The target is the ribonuclease P protein component of Spirochaeta thermophila.

Target sequence: MKRSLTKKERLARPKDIQRLFLEGRKVRVKGAGLTFIENGRDYCRILFVVPRSIKSKVERNRLKRVARECVRLQKDLLPPGYDLALILFPGDYLYEARMEQFRSLLKAAELVGEMDRIS

Starting antibody Fv, numbered sequentially along each chain: VH: QVQLVQSGAEVKKPGSSVKVSCKASGYTLTNNPFNWVRQAPGQGLEWMGEINIEKDKTYYNEKFKAKATITADKSTSTAYMELSSLRSEDTAVYYCARFFTPGQPSEHYWGQGTTVTVSS VL: DIQMTQSPSSLSASVGDRVTITCRASQDIKKKLNWYQQKPGKAPKLLIYYANFLQSGVPSRFSGSGSGTDFTFTISSLQPEDIATYFCQQSSKTPITFGGGTKVEIK

A model of the two together, with the target as the first chain:
């Protein structure tokens, strides 16, 4: 399984970011938020956002790193063709809780791409 | 470059069994399951089941649950399907496949197929 | 189980014609639908994934559309090499199910 986020999978151009936040749909769960829009490509592009209320540079970088890992390790859950912005809100959340926040956001957004398996 | 290579054609008598293999050649294990698909002569495609080698998890189509046993060998990246109590209507081409998944859009492949002929 | 109803079961068309094949799912599968081409004696070849994305190396005359329960596969200008049987496949829920197939022939 590839678990890397490549350069093409970064949402970086200002106009693309602007479109995402102006026209995208938003969902939220306790501790995290997701903004998303169809992009017309066969892959996803992702932006990691930190709340402005977090002033510490160390804490801001830590939250971005945690968010990036949550997506990188669960990349197989994403359907193709979306621009996304993931924001992690501050709190005493352990690593596994952050992983679950991402999964819950995808479910709330109706973006869960995996097949339902009935045993 | 990854390929799924299946075992050769089999001619079997009614009542016997057959075990078809499917080996992933090339690089790297994935979390994408091996699937088995049946195609009887002139007919459509029927999904028989899947095995996820990494999770050691198998799911069957209920229609084939008594007919097929799906197993795998993680060390050789090989999936197996055994068909029991063969009948003439089990005559078909049997494919192994990895299907498209959203997070791994390049990880889809079909084997070349294994023809199983059941005749007296 | 999710039933996939594919139509027509066969069609005959001239080179250059627009060809349209439909699949209907018995329940909402969102965009979890693939289209395959199969030639005699060969394994299926993926053409379209996730309803409307073209697989790498597949000619742009092939396209897919739809979401939910109703899906369409189109060949914009039929070519002689497009003679084959085409199948849809849902990947929303086990058991994975295929449409019955559409045999495409040249007049």
């Amino acid at each position: 399984m590839k678990r890397s986020l490549t350069k093409k999978e970064r949402l970086a151009r200002p106009k693309d970011i602007q479109r995402l936040f102006l026209e995208g749909r938003k969902v939220r769960v306790k501790g995290a938020g997701l903004t998303f829009i169809e992009n017309g490509r066969d892959y996803c592009r992702i932006l990691f956002v930190v709340p402005r209320s977090i002033k510490s540079k160390v804490e801001r970088n830590r939250l971005k790193r945690v968010a990036r890992e949550c997506v990188r390790l669960q990349k197989d859950l994403l359907p193709p063709g979306y621009d996304l912005a993931l924001i992690l809100f501050p709190g005493d959340y352990l690593y596994e809780a952050r992983m679950e926040q991402f999964r819950s956001l995808l479910k709330a957004a109706e973006l869960v791409g995996e097949m339902d398996r009935i045993s | 470059q990854v390929q799924l290579v299946q075992s050769g054609a089999e001619v079997k008598k009614p009542g016997s069994s057959v075990k078809v293999s499917c080996k992933a050649s090339g690089y790297t294990l994935t979390n994408n399951p091996f699937n088995w698909v049946r195609q009887a002569p002139g007919q459509g495609l029927e999904w028989m089941g899947e095995i996820n080698i990494e999770k050691d998890k198998t799911y069957y189509n209920e229609k084939f649950k008594a007919k097929a046993t799906i197993t795998a060998d993680k060390s050789t990246s090989t999936a197996y399907m055994e068909l029991s109590s063969l009948r003439s209507e089990d005559t078909a081409v049997y494919y192994c496949a990895r299907f498209f998944t959203p997070g791994q859009p390049s990880e889809h492949y079909w084997g070349q197929g294994t023809t199983v002929t059941v005749s007296s | 189980d999710i039933q996939m109803t594919q139509s027509p079961s066969s069609l005959s068309a001239s080179v250059g014609d627009r060809v349209t094949i439909t699949c209907r799912a018995s329940q909402d599968i969102k965009k979890k639908l693939n289209w395959y081409q199969q030639k005699p004696g060969k394994a299926p070849k993926l053409l379209i994934y996730y309803a409307n994305f073209l697989q790498s190396g597949v000619p742009s005359r092939f396209s897919g559309s739809g979401s939910g329960t109703d899906f369409t596969f189109t060949i914009s200008s039929l070519q002689p090499e497009d003679i084959a049987t085409y199948f849809c496949q849902q990947s929303s829920k086990t058991p994975i199910t295929f449409g019955g197939g559409t045999k495409v022939e040249i007049k």

Nothing here was tested at the bench, and all structures and changes in binding are computed predictions.

The first mutant carries VH Y59I, and predicted affinity falls relative to the starting design, our initial reference. The tyrosine, in CDR-H2, packs against R117 and S119 at the target's C-terminus. With isoleucine the complex cannot be modelled reliably, perhaps because a short, branched side chain cannot replace the ring's broad face.

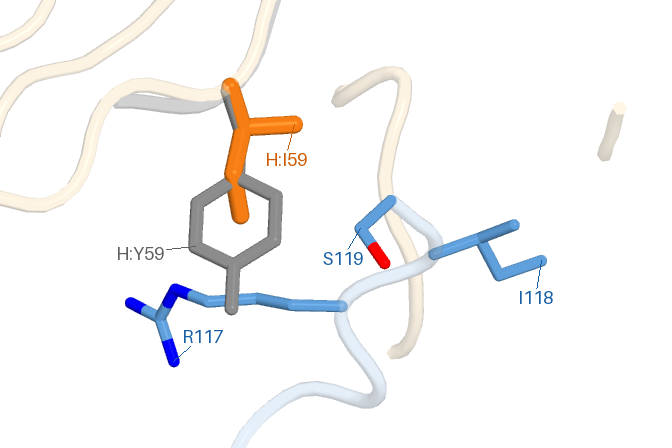
VH Y59I is overlaid on the reference pose beside target R117, I118 and S119, with the old side chain gray, the new one orange and target residues blue. Here and below, any dashes link polar atoms that lie close in one sampled model; the description keeps to bonds found in a majority of the models.

Combining VH Q104T with VL F53H gives a predicted loss. VH Q104, in CDR-H3, only grazes target M1 and D76, whereas VL F53, in CDR-L2, lies against target R41, D42, P80 and G81. The mutant's placement is uncertain, and neither substitution can be blamed individually.

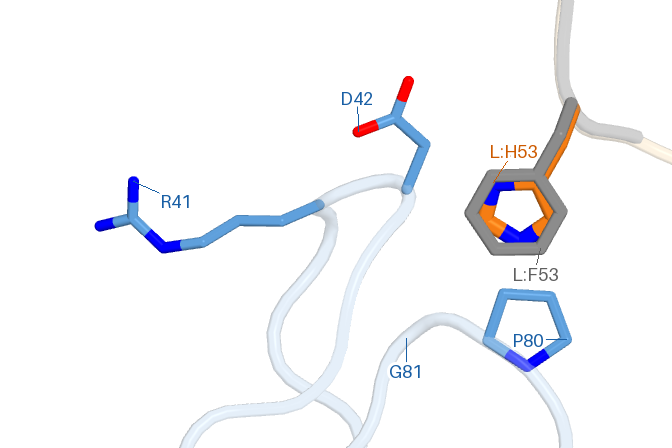
VL F53H is overlaid on the reference pose near target R41, D42, P80 and G81.

VL T94D scores below the reference. This CDR-L3 threonine packs on target M115 and R117, pairs its backbone with D116 and hydrogen-bonds to the backbone of I118. No dependable pose emerges for aspartate, whose charge may be unwelcome so near target D116.

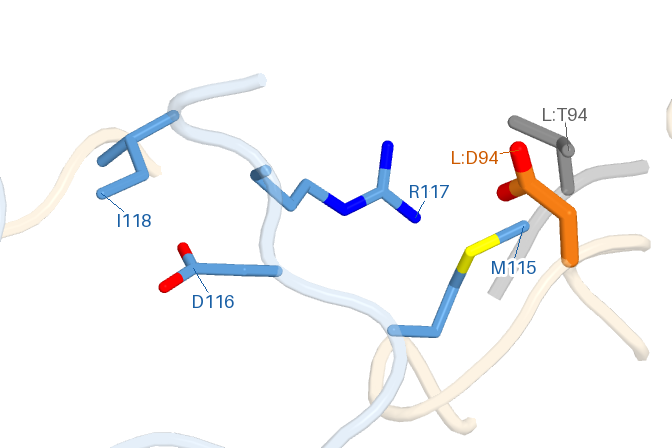
VL T94D is shown with target M115, D116, R117 and I118.

With VH Y59L, predicted affinity falls. Leucine is hydrophobic but has neither the flat ring nor the hydroxyl of the tyrosine that meets target R117 and S119. As with isoleucine, the binding mode is unresolved, suggesting that hydrophobicity alone is insufficient here.

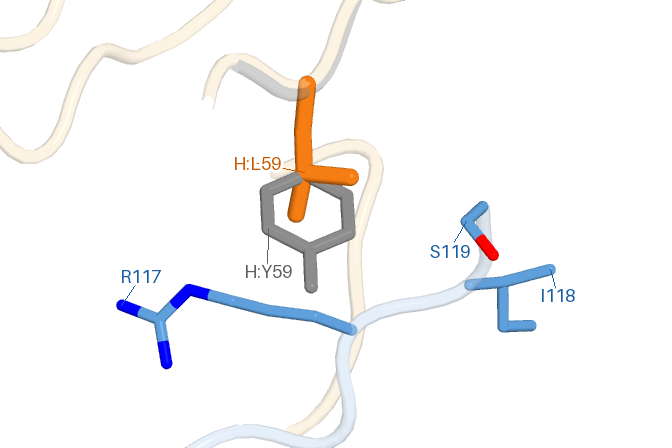
VH Y59L is overlaid on the reference pose beside target R117, I118 and S119.

VL S92Y brings a predicted loss. The serine, in CDR-L3, forms a backbone-to-backbone hydrogen bond with target D116. Tyrosine could in principle keep that bond, but the mutant has no trustworthy pose, so contacts cannot explain the result.

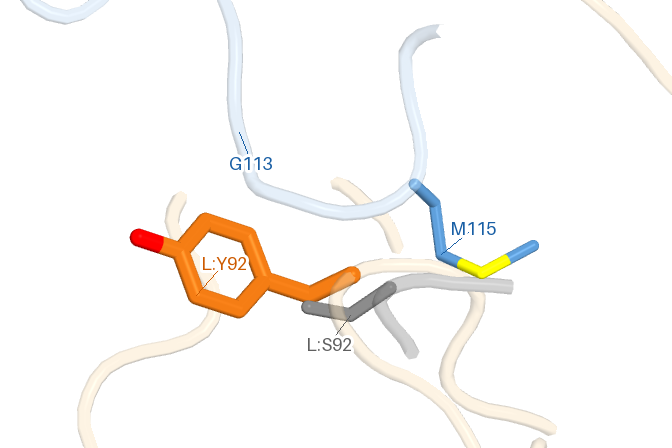
VL S92Y is shown with target G113 and M115.

Pairing VH L29R with VL K30R leaves predicted affinity about level. In CDR-H1, the new arginine packs on target M1, which leucine only brushed. The CDR-L1 arginine remains peripheral, skimming target V112 as well as E110, and VL Y49 picks up target P80. These additions bring no clear benefit, so the reference stays.

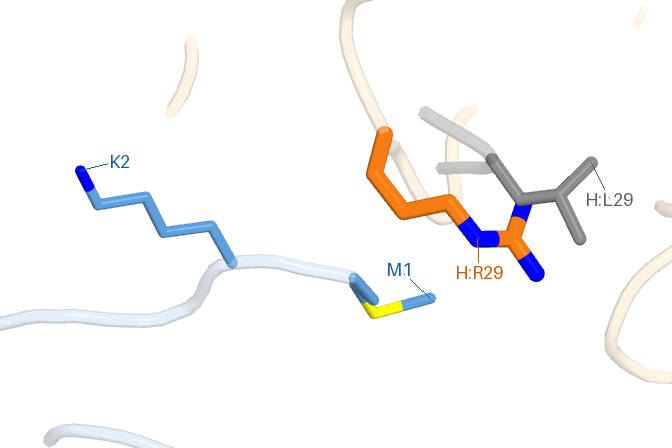
VH L29R is shown near target M1 and K2, with the earlier binder overlaid on the new pose.

VH Y59D lowers predicted affinity. Aspartate might seem a natural partner for target R117, but it gives up the ring that packed there, and no convincing pose is found. All the single replacements so far point to a preference for tyrosine's size and shape.

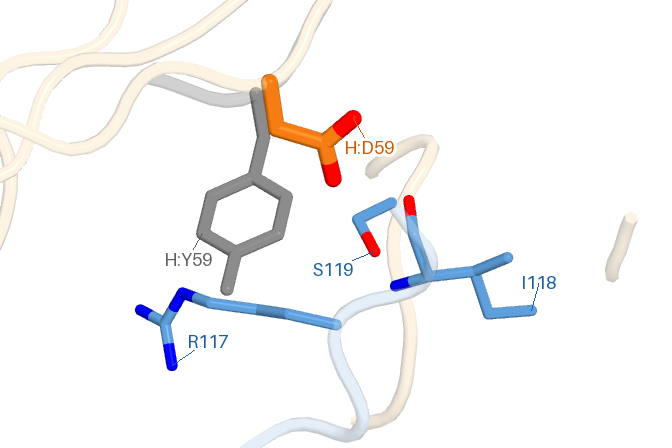
VH Y59D is overlaid on the reference pose beside target R117, I118 and S119.

The mutant with VH P33A and VL T94S scores below the reference. VH P33 has little contact with target R117, though proline may stiffen CDR-H1. Serine keeps the hydroxyl of VL T94 but drops its methyl, possibly weakening the packing on target M115 and R117. The pose is uncertain, and either change could be responsible.

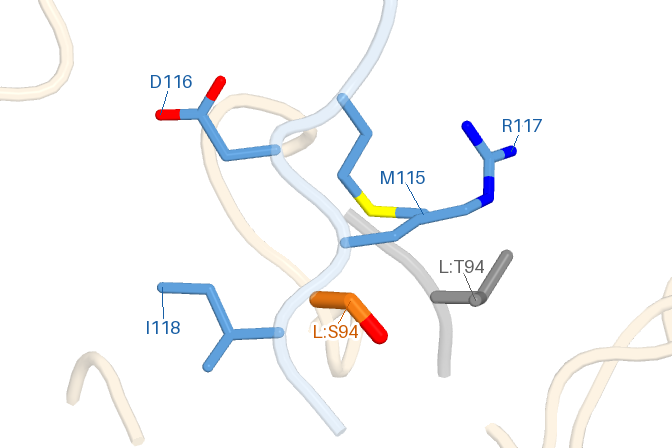
VL T94S is shown with target M115, D116, R117 and I118.

VL Y49E together with VL F53N produces a predicted loss. The framework tyrosine hydrogen-bonds to target D42, and the phenylalanine covers the patch from that residue to P80. No reliable complex results. Plausibly, removing both rings while placing a negative charge near target D42 costs too much.

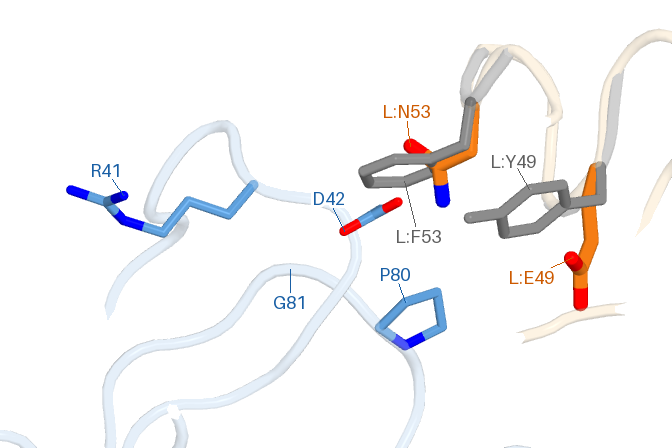
VL Y49E and VL F53N are overlaid on the reference pose near target R41, D42, P80 and G81.

With VL K32R, predicted affinity rises sharply. The CDR-L1 lysine hydrogen-bonds to the backbone of target V112 and E114 and packs on G113. Arginine instead bonds to the backbone of L111, packs on V112 and G113, and forms a salt bridge with D116. Its longer reach and broad guanidinium group probably let it engage backbone and acid together.

The surrounding interface shifts too. VL K31 gains a salt bridge with target E38, and VL Y50 packs on and hydrogen-bonds to target Y82. VH E50 loses packing on target R117, VH P102 leaves target G113, and VL S92 trades its backbone partner, target D116, for E114. This mutant becomes the reference.

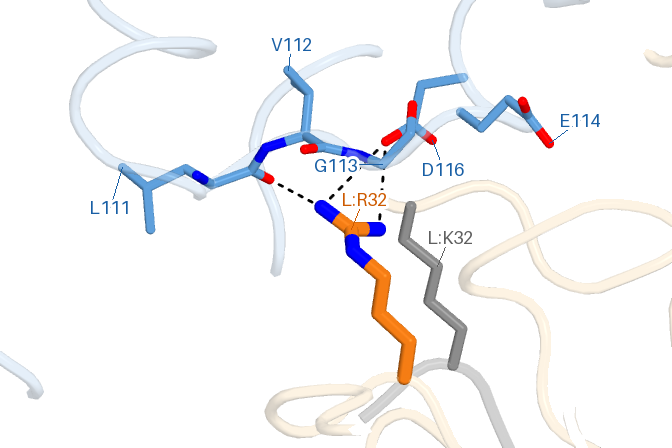
VL K32R is shown with target L111, V112, G113, E114 and D116.

Substituting both VH E50M and VH Y59M makes predicted affinity fall. In the reference, the glutamate lightly touches target M115 and the tyrosine packs on R117. Both methionines settle on target I118 instead, while VH P102 gains target D116. The new packing apparently does not repay the loss of an acid and a ring near target R117.

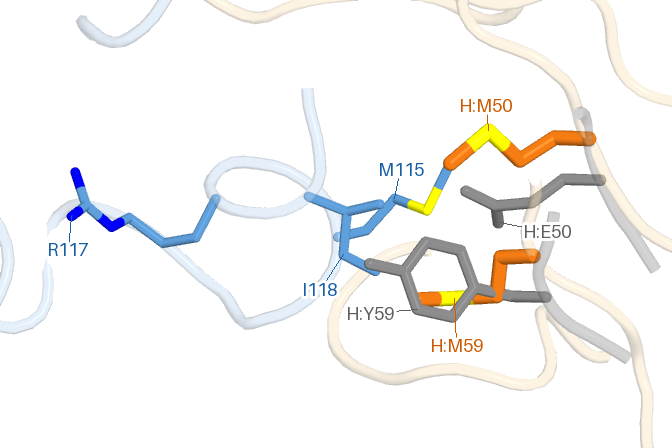
VH E50M and VH Y59M are shown with target M115, R117 and I118.

VL K30G with VL T94I gives a large predicted loss. In the current reference, VL K30 packs on target E110 and forms a salt bridge with it, while VL T94 hydrogen-bonds to target E114 through backbone and side chain. Glycine removes the charge and isoleucine the hydroxyl. Both may matter, but the mutant cannot be placed with confidence.

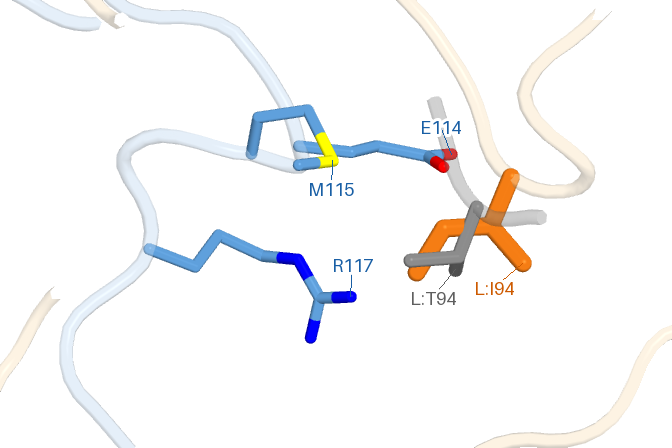
VL T94I is shown with target E114, M115 and R117.

VL S92W scores far above the reference. Tryptophan keeps serine's backbone hydrogen bond with target E114 and spreads its indole over E110, V112 and G113, taking over the last two from VL R32. VL K93 also gains packing on target E114. Glycine leaves the target backbone exposed, which likely suits a broad, flat ring. The earlier tyrosine was smaller and was tested before the interface shifted. The tryptophan mutant is the new reference.

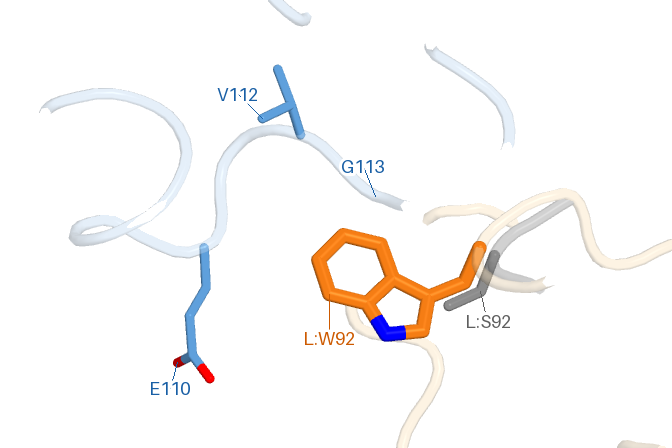
VL S92W is shown with target E110, V112 and G113.

Adding VH F99Y and VL F53H yields a predicted gain. Neither residue at VH position 99, in CDR-H3, makes steady contact with the target. The histidine retains phenylalanine's packing on target P80 but not on R41 or D42, and VH G103 loses a backbone hydrogen bond with target D76. These contacts do not explain the gain. Since VL F53H also appeared in a losing pair, neither substitution earns sole credit, and both pass into the reference.

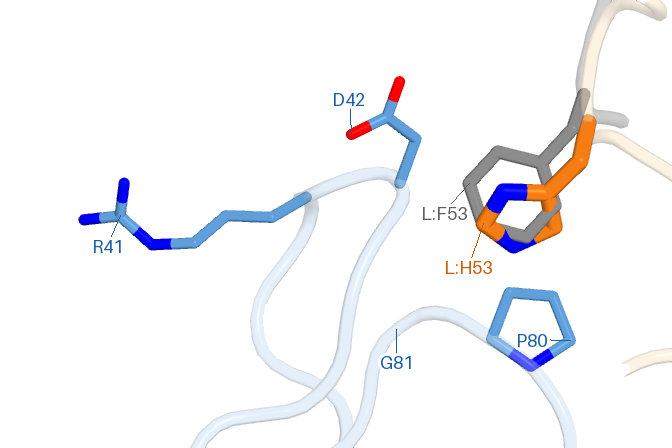
VL F53H is shown with target R41, D42, P80 and G81.

VL K93W leaves predicted affinity essentially unchanged. Lysine and tryptophan both pack on target E114, and the larger ring finds no additional partner. This CDR-L3 position seems tolerant, and the reference keeps its lysine.

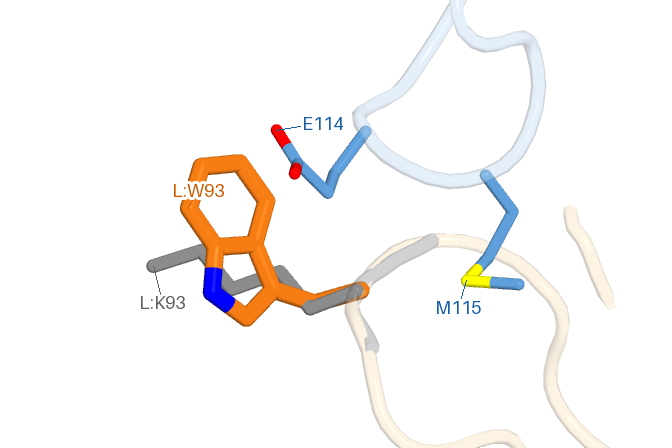
VL K93W is shown with target E114 and M115.

Predicted affinity falls steeply with VL H53I plus VL W92Y. Isoleucine keeps target P80 and adds D42. Tyrosine preserves the backbone bond with target E114 and the packing on G113 but loses E110 and V112, although VL R32 regains the latter. Reduced coverage by the smaller ring is a plausible cause, though the isoleucine may contribute.

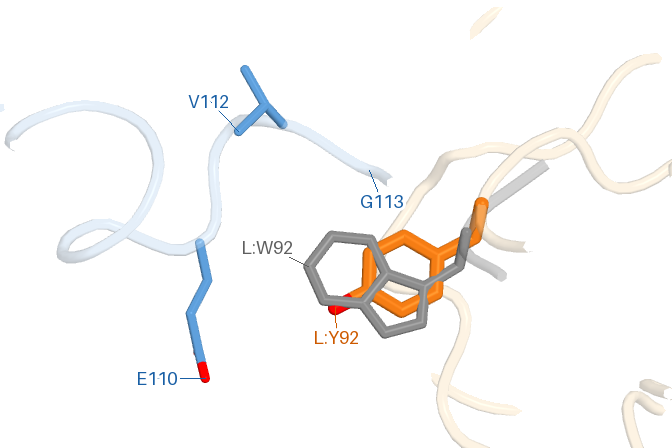
VL W92Y is shown with target E110, V112 and G113.

VH T101S scores about even with the reference. The CDR-H3 threonine hydrogen-bonds to the backbone of target D76, whereas serine only brushes D76 and D116. VH Q104 gains a hydrogen bond to target D76, which may compensate. The substitution is not kept.

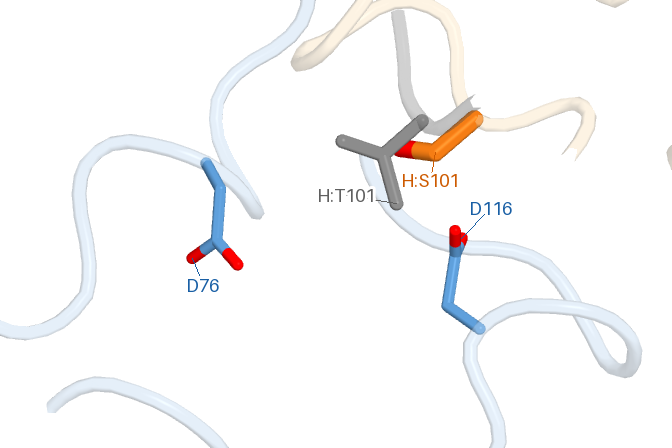
VH T101S is shown with target D76 and D116.

The best design carries VH F99Y with VL K32R, F53H and S92W. It has a confidently modelled interface and a large predicted gain over the start.

Final sequence: VH: QVQLVQSGAEVKKPGSSVKVSCKASGYTLTNNPFNWVRQAPGQGLEWMGEINIEKDKTYYNEKFKAKATITADKSTSTAYMELSSLRSEDTAVYYCARYFTPGQPSEHYWGQGTTVTVSS VL: DIQMTQSPSSLSASVGDRVTITCRASQDIKKRLNWYQQKPGKAPKLLIYYANHLQSGVPSRFSGSGSGTDFTFTISSLQPEDIATYFCQQSWKTPITFGGGTKVEIK

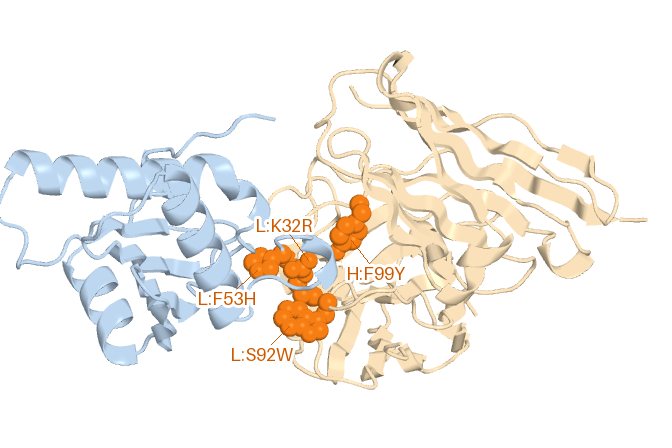
The final complex shows the target in pale blue, the binder in pale orange and the substituted side chains as orange spheres.

The predictions favor a binder that grips the target from E110 to R117, chiefly through VL. The clearest preferences are arginine at VL 32, reaching target D116, and tryptophan at VL 92, covering target E110, V112 and G113 while its backbone pairs with E114. Lysines at VL 30 and 31 meet target E110 and E38, and threonine at VL 94 bonds to E114. Target M115 rests against VH W47 and VL I96, while target R117 is served by an acid at VH 50 and a tyrosine at VH 59.

A neighboring patch, target P79, P80 and Y82, takes ring side chains: VL Y49, Y50 and H53, along with VH P102. Nearby, target D76 meets the polar VH T101 and Q104.

The predictions argue against aliphatic or acidic replacements at VH 59 and aspartate at VL 94. With less certainty, because the substitutions came in pairs, they disfavor other changes at VL 94, removing the charge at VL 30, stripping the rings from VL 49 and 53, and shrinking the tryptophan at VL 92. Extra bulk at VL 93 or at the edge of the interface offers no clear predicted benefit.